Refining a minibinder against 7,8-dihydroneopterin aldolase

The starting design was a 90-residue minibinder that laid its first two helices against 7,8-dihydroneopterin aldolase, a folate biosynthesis enzyme from Gammaproteobacteria. Every structure and outcome described here was computed, with nothing measured in a laboratory.

Target sequence: MDTVLIEGLALEAVIGVYKWEQQIHQRLLLDLELGCDIARAARDDDLSATLDYAAISARLQKFCNEHRFELVETFAERMAELLQQAFGVTWVRLTLRKPGAVVDAAFVGIRIERGQREG

Starting binder sequence: SKARRREMVYRLVPIIRRLAAKSGEHEEAEQIGLIVAFFQDDEAFLRRALRRARAVAGLSPLEQLREVLAEAKRYAREVGREGEVEELLQ

The binder's first helix supplied most of the interface. Its Arg6, Glu7 and Tyr10 met a polar patch formed by target Glu12, His25, Gln26 and Arg27. Binder Val9 rested on target Ile24, and binder Val13 and Ile16 on target Trp20. Farther along, binder Arg17 reached target Glu21 and the loop around Gly100, while binder Arg18 and Lys22 paired with target Asp104. The second helix and the loop after it lay beside target Lys19, Trp20 and Gln23.

Each candidate was made by changing the best binder so far, called the parent sequence.

The first candidate was K22R+G33F+L34I+Q40N. In the binder, Lys22 had formed a salt bridge with target Asp104, Gly33 had grazed target Trp20, Leu34 had lain against target Lys19 and Trp20, and Gln40 had hydrogen-bonded to the backbone of target Gln23. Predicted affinity increased, and this became the parent sequence. The new Phe33 packed against target Trp20, as did binder Ala37, while Ile34 only brushed it. Binder Arg22 kept the salt bridge and Asn40 settled on target Ile24, though some first-helix packing was lost. An aromatic ring in place of glycine plausibly buried more of the tryptophan, but no change was tested alone.

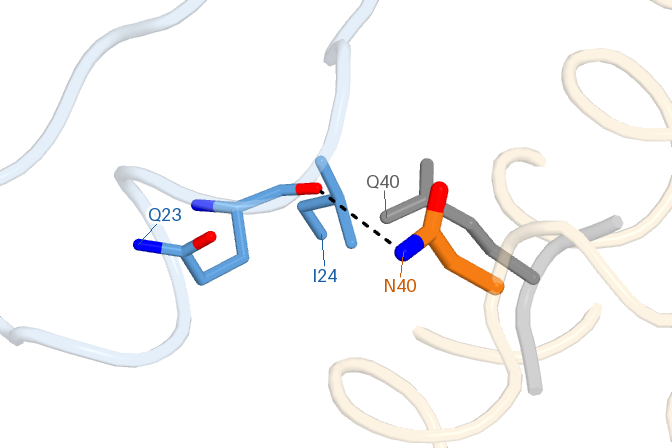
The Q40N change is shown beside target Gln23 and Ile24, with the old side chain gray, the new one orange and target residues blue. Only one of the repeated predictions is pictured each time, with dashes for its possible hydrogen bonds; some don't hold up in repeat predictions, and the text doesn't count them.

Next came R6K+Y10N+R22N+F33M. Binder Arg6 had paired with target Glu12 and hydrogen-bonded to target His25, and binder Tyr10 had spread across the polar patch. Binder Arg22 and Phe33 had contacted target Asp104 and Trp20, respectively. The calculation disfavored the candidate, and it was dropped. No reliable pose emerged, so it could only be inferred that the smaller side chains reached their partners less well.

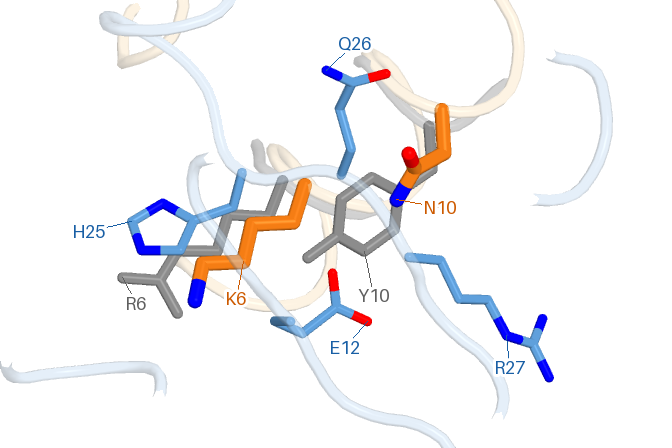
Y10N and R6K are shown with target Glu12, His25, Gln26 and Arg27.

R6W+F33V again replaced the arginine facing target Glu12 and His25 and the phenylalanine on target Trp20. Predicted affinity decreased sharply, and the parent sequence stood. The binder could not be placed with confidence. Losing a positive charge beside the glutamate, shrinking the cover over the tryptophan, or both may have been responsible.

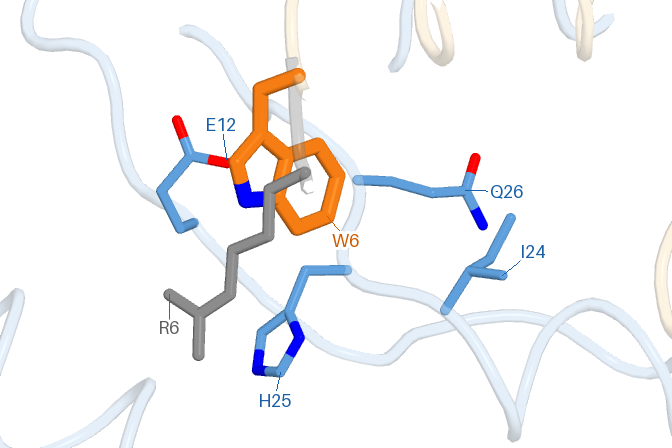
R6W is shown with target Glu12, Ile24, His25 and Gln26.

In I16L+R22K, binder Ile16 had no lasting target contact in the parent sequence, whereas Arg22 had bridged to target Asp104. The prediction hardly moved, and neither change was kept. The new Leu16 stayed clear of the target, and Lys22 only skimmed target Val103 and Asp104, suggesting that this salt bridge contributed little.

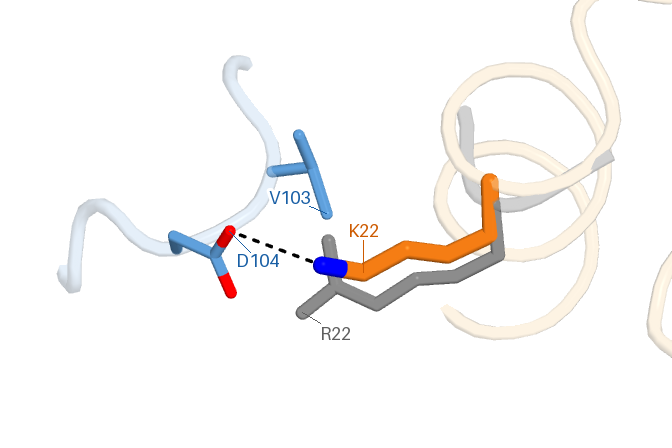
R22K is shown beside target Val103 and Asp104.

D41K reversed the charge of a binder loop residue that had no steady partner on the target. Predicted affinity stayed about level, so the parent sequence was retained. The lysine found no partner either, and although binder Arg17 gained packing against target Ala101, this brought no evident benefit.

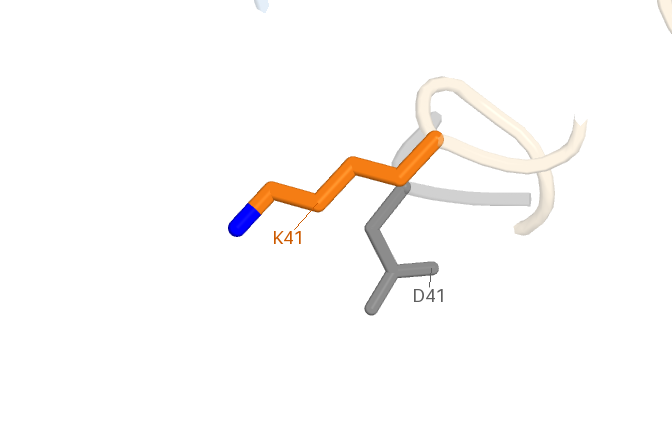
D41K is shown with no target residue near enough to draw.

V13A+A37E altered binder Val13, which had rested on target Trp20, and binder Ala37, which had touched target Trp20 and Gln23. This pair was strongly disfavored by the calculation and was discarded. There was no dependable pose to inspect, but the first change probably removed nonpolar packing, while the second may have forced a charge into a tight space.

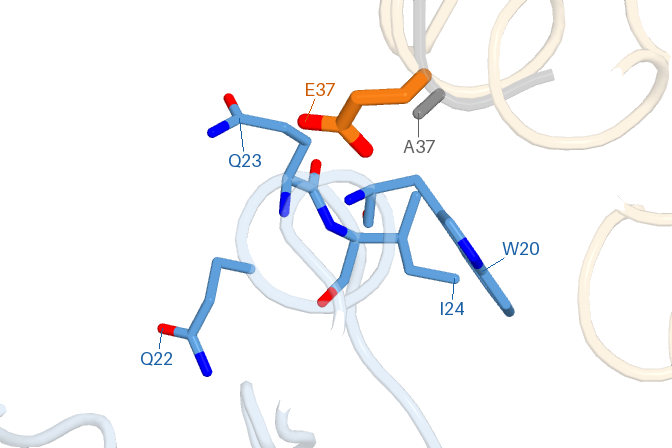
A37E is overlaid on the parent sequence's pose, with target Trp20, Gln22, Gln23 and Ile24.

A37R changed only the alanine lying against target Trp20 and Gln23. A large decrease in predicted affinity followed, and the alanine stayed. The complex could not be modelled confidently. Here the loss belonged to one position, and the likely reason was that a long, charged side chain could not fit where a methyl group had met the target.

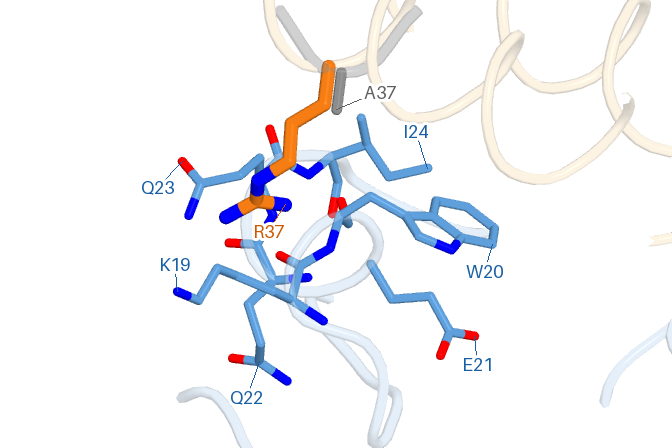
A37R is overlaid on the parent sequence's pose, with target residues Lys19 through Ile24.

R6T+E7Y+Y10K+R17N rewrote the polar face of the first helix. Binder Arg6, Glu7 and Arg17 had formed salt bridges with target Glu12, Arg27 and Glu21, respectively, and binder Tyr10 had hydrogen-bonded to target Glu12. The calculation heavily disfavored this candidate, which was set aside. Its placement was uncertain. Removing so much charge pairing at once probably hurt, though the cost could not be divided among the changes.

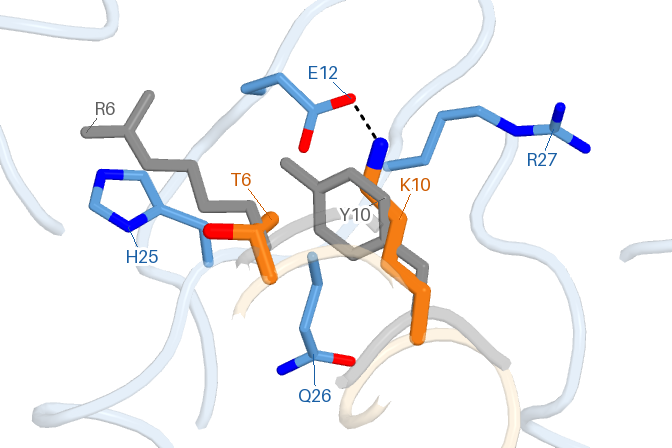
Y10K and R6T are shown with target Glu12, His25, Gln26 and Arg27.

R22L+F33I put branched aliphatic residues in place of the arginine at target Asp104 and the phenylalanine at target Trp20. Predicted affinity decreased greatly, leaving the parent sequence in place. No trustworthy pose was obtained. Because loosening the salt bridge had earlier cost little, suspicion fell on the lost aromatic ring, although the leucine could also have contributed.

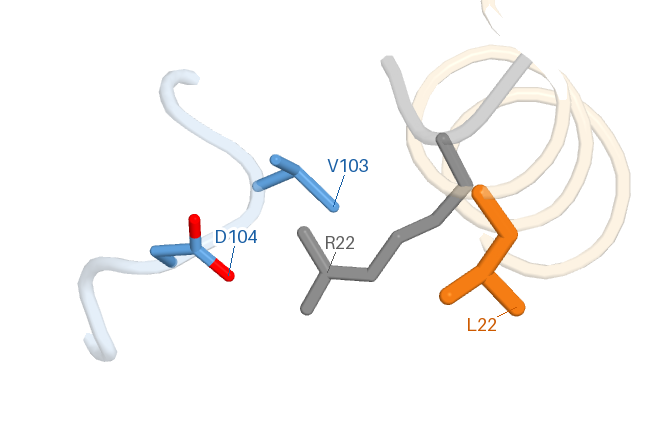
R22L is shown beside target Val103 and Asp104.

The next candidate was Y10R+I32A. Binder Tyr10 had hydrogen-bonded to target Glu12 and lain across the polar patch, while binder Ile32, in the second helix, had made no consistent target contact. The calculation favored the pair, and it became the parent sequence. The new Arg10 formed a salt bridge with target Glu12 and packed against target Arg27 despite their like charges. Binder Arg6 and Glu7 lost their salt bridges, and Ala32 remained off the interface. Arginine at position 10 may have been better placed to meet the glutamate, but an indirect effect of I32A could not be excluded.

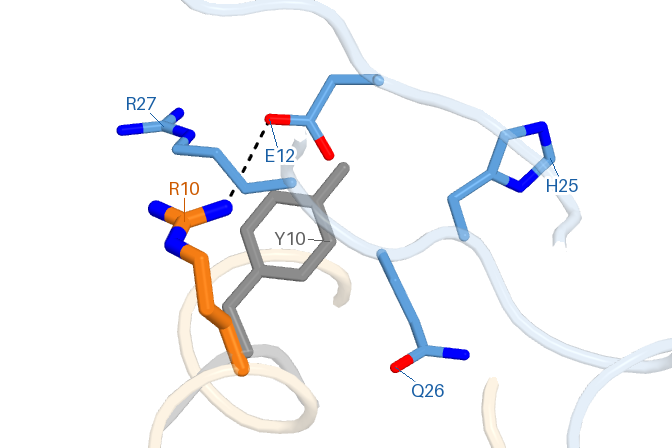
Y10R is shown with target Glu12, His25, Gln26 and Arg27.

P14F replaced a proline in the binder's first helix that had no steady contact with the target. Predicted affinity increased by a large margin, and the change was carried forward. The new Phe14 lay against target Gly100. Glycine leaves its backbone accessible to a flat ring, so the gain plausibly came from new packing. Removing proline, which interrupts helical hydrogen bonding, may also have steadied the helix.

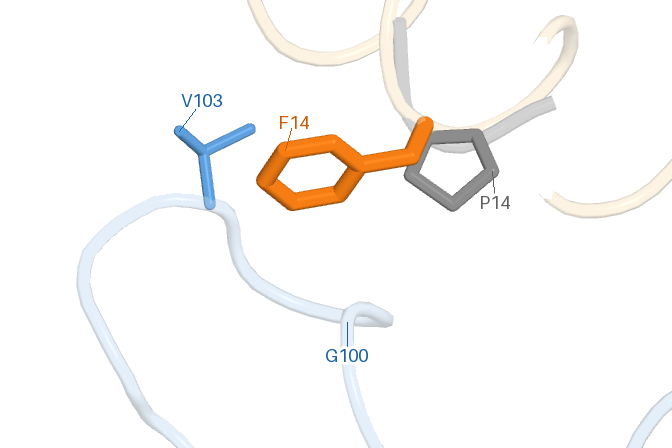
P14F is shown beside target Gly100 and Val103.

R17L changed a binder arginine that by now hydrogen-bonded to the backbone of target Gly100 and leaned on target Ala101 and Val103. It was disfavored by the calculation and was not adopted. Leucine preserved the packing but could not donate the hydrogen bond, which suggested that the arginine's polar tip mattered.

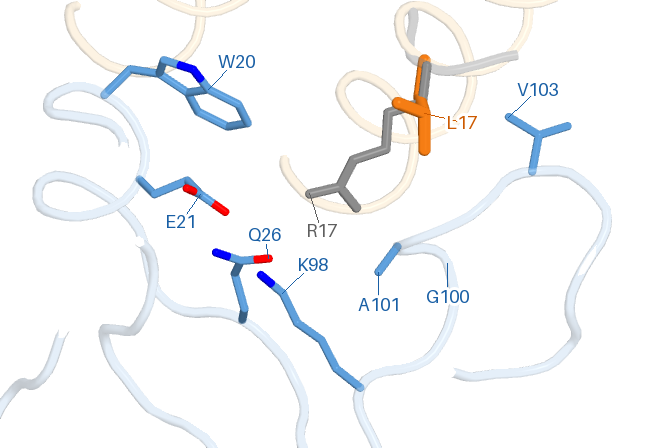
R17L is shown with nearby target residues, including Glu21, Gly100, Ala101 and Val103.

E30W+F33M concerned the binder's second helix, where Glu30 had lightly touched target Tyr18 and Trp20, and Phe33 had covered that tryptophan. Predicted affinity decreased, and the parent sequence was kept. Both new side chains contacted target Trp20, but binder Arg17 lost its hydrogen bond to target Gly100. Repacking around the tryptophan may have shifted the binder at that loop.

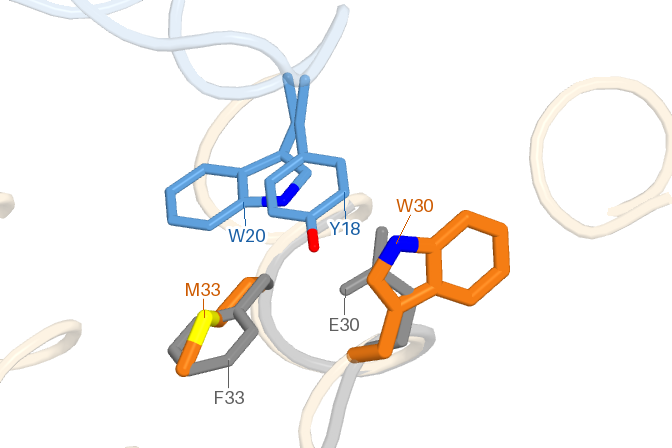
E30W and F33M are shown with target Tyr18 and Trp20.

F33V+N40V placed valines where binder Phe33 had met target Trp20 and binder Asn40 had met target Ile24. The calculation strongly disfavored the result, and it went no further. Each valine retained its predecessor's partner, yet binder Phe14 and Arg17 both lost their hold on target Gly100. As in the preceding candidate, changes in one part of the interface seemed to disturb another.

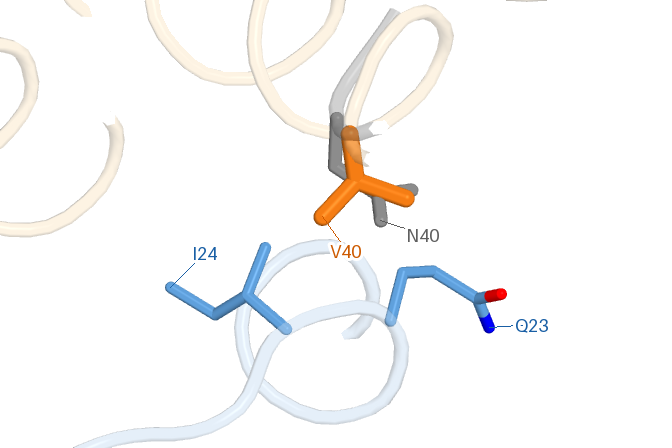
N40V is shown beside target Gln23 and Ile24.

A37R was then tried in the newer parent sequence, where binder Ala37 still sat against target Trp20. Once more predicted affinity decreased steeply, and the change was rejected. No credible pose was found. The gains elsewhere had apparently done nothing to make room for arginine here.

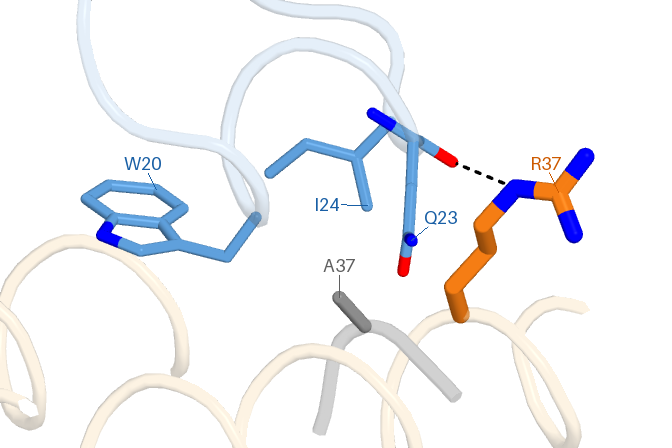
A37R is shown with target Trp20, Gln23 and Ile24.

A21I enlarged a binder residue in the first helix that had just reached target Val103. The calculation showed no real preference, so alanine was retained. Isoleucine also made only glancing contact, although binder Phe14 gained packing on target Val103. Position 21 probably lay too near the rim for the added bulk to matter.

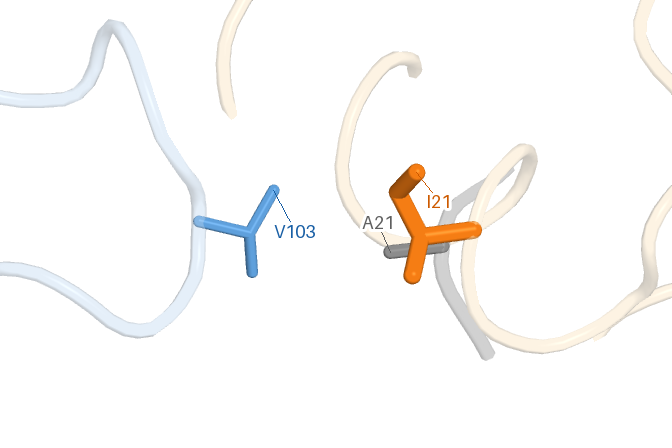
A21I is shown beside target Val103.

V9W+R10Q+R18M+E30L spanned the interface. Binder Val9 had rested on target Ile24, Arg10 had paired with target Glu12, Arg18 had lain against target Val103, and Glu30 had brushed target Tyr18 and Trp20. Predicted affinity decreased markedly, and all four changes were dropped. Without a reliable pose the cause remained open, though crowding by the new tryptophan and loss of the salt bridge were both plausible.

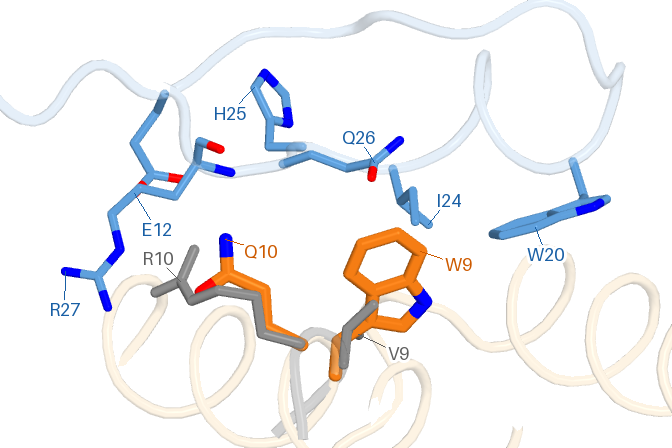
R10Q and V9W are overlaid on the parent sequence's pose, with target residues including Glu12, Trp20, Ile24 and Arg27.

R11Q removed a charge from a position in the binder's first helix that had no persistent target contact. Predicted affinity was essentially unchanged, and the parent sequence remained. Glutamine likewise found no partner, consistent with a position outside the interface.

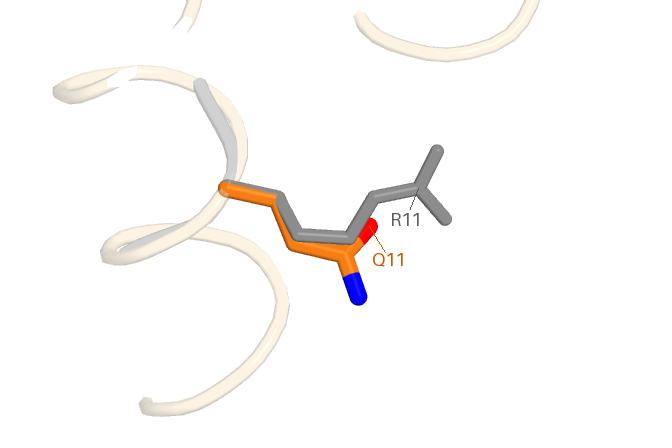
R11Q is shown with no target residue near enough to draw.

The best design overall was the one produced by P14F, carrying Y10R+P14F+K22R+I32A+G33F+L34I+Q40N relative to the start. The calculation strongly favored it over the starting design, and its interface was predicted with confidence.

Final binder sequence: SKARRREMVRRLVFIIRRLAARSGEHEEAEQAFIIVAFFNDDEAFLRRALRRARAVAGLSPLEQLREVLAEAKRYAREVGREGEVEELLQ

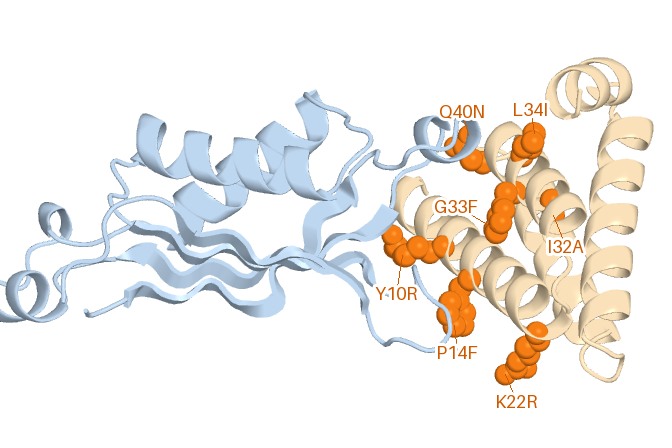
The whole final complex is shown with the target pale blue, the binder pale orange and side chains that differ from the start as orange spheres.

Against this target, the predictions favored a nonpolar cradle for target Trp20, built from binder Val13, Phe33, Ile34 and a small Ala37, with binder Val9 and Asn40 resting on target Ile24. At the target loop from Gly100 to Val103, they favored an aromatic ring at binder position 14 and a hydrogen-bonding arginine at 17, with binder Arg18 packing alongside. At the polar patch, the preferred design set binder Arg10 against target Glu12 and binder Arg6 against target His25. Single changes supported the preferences at positions 14, 17 and 37, while the rest were inferred from combined changes and modelled contacts.

The predictions argued against a long, charged residue at binder position 37 and against removing the polar tip at 17. Every candidate that replaced binder Phe33 or Arg6 was also disfavored, although always with other changes present. The substitutions tried at binder positions 11, 16, 21 and 41, on the rim or away from the target, made little predicted difference.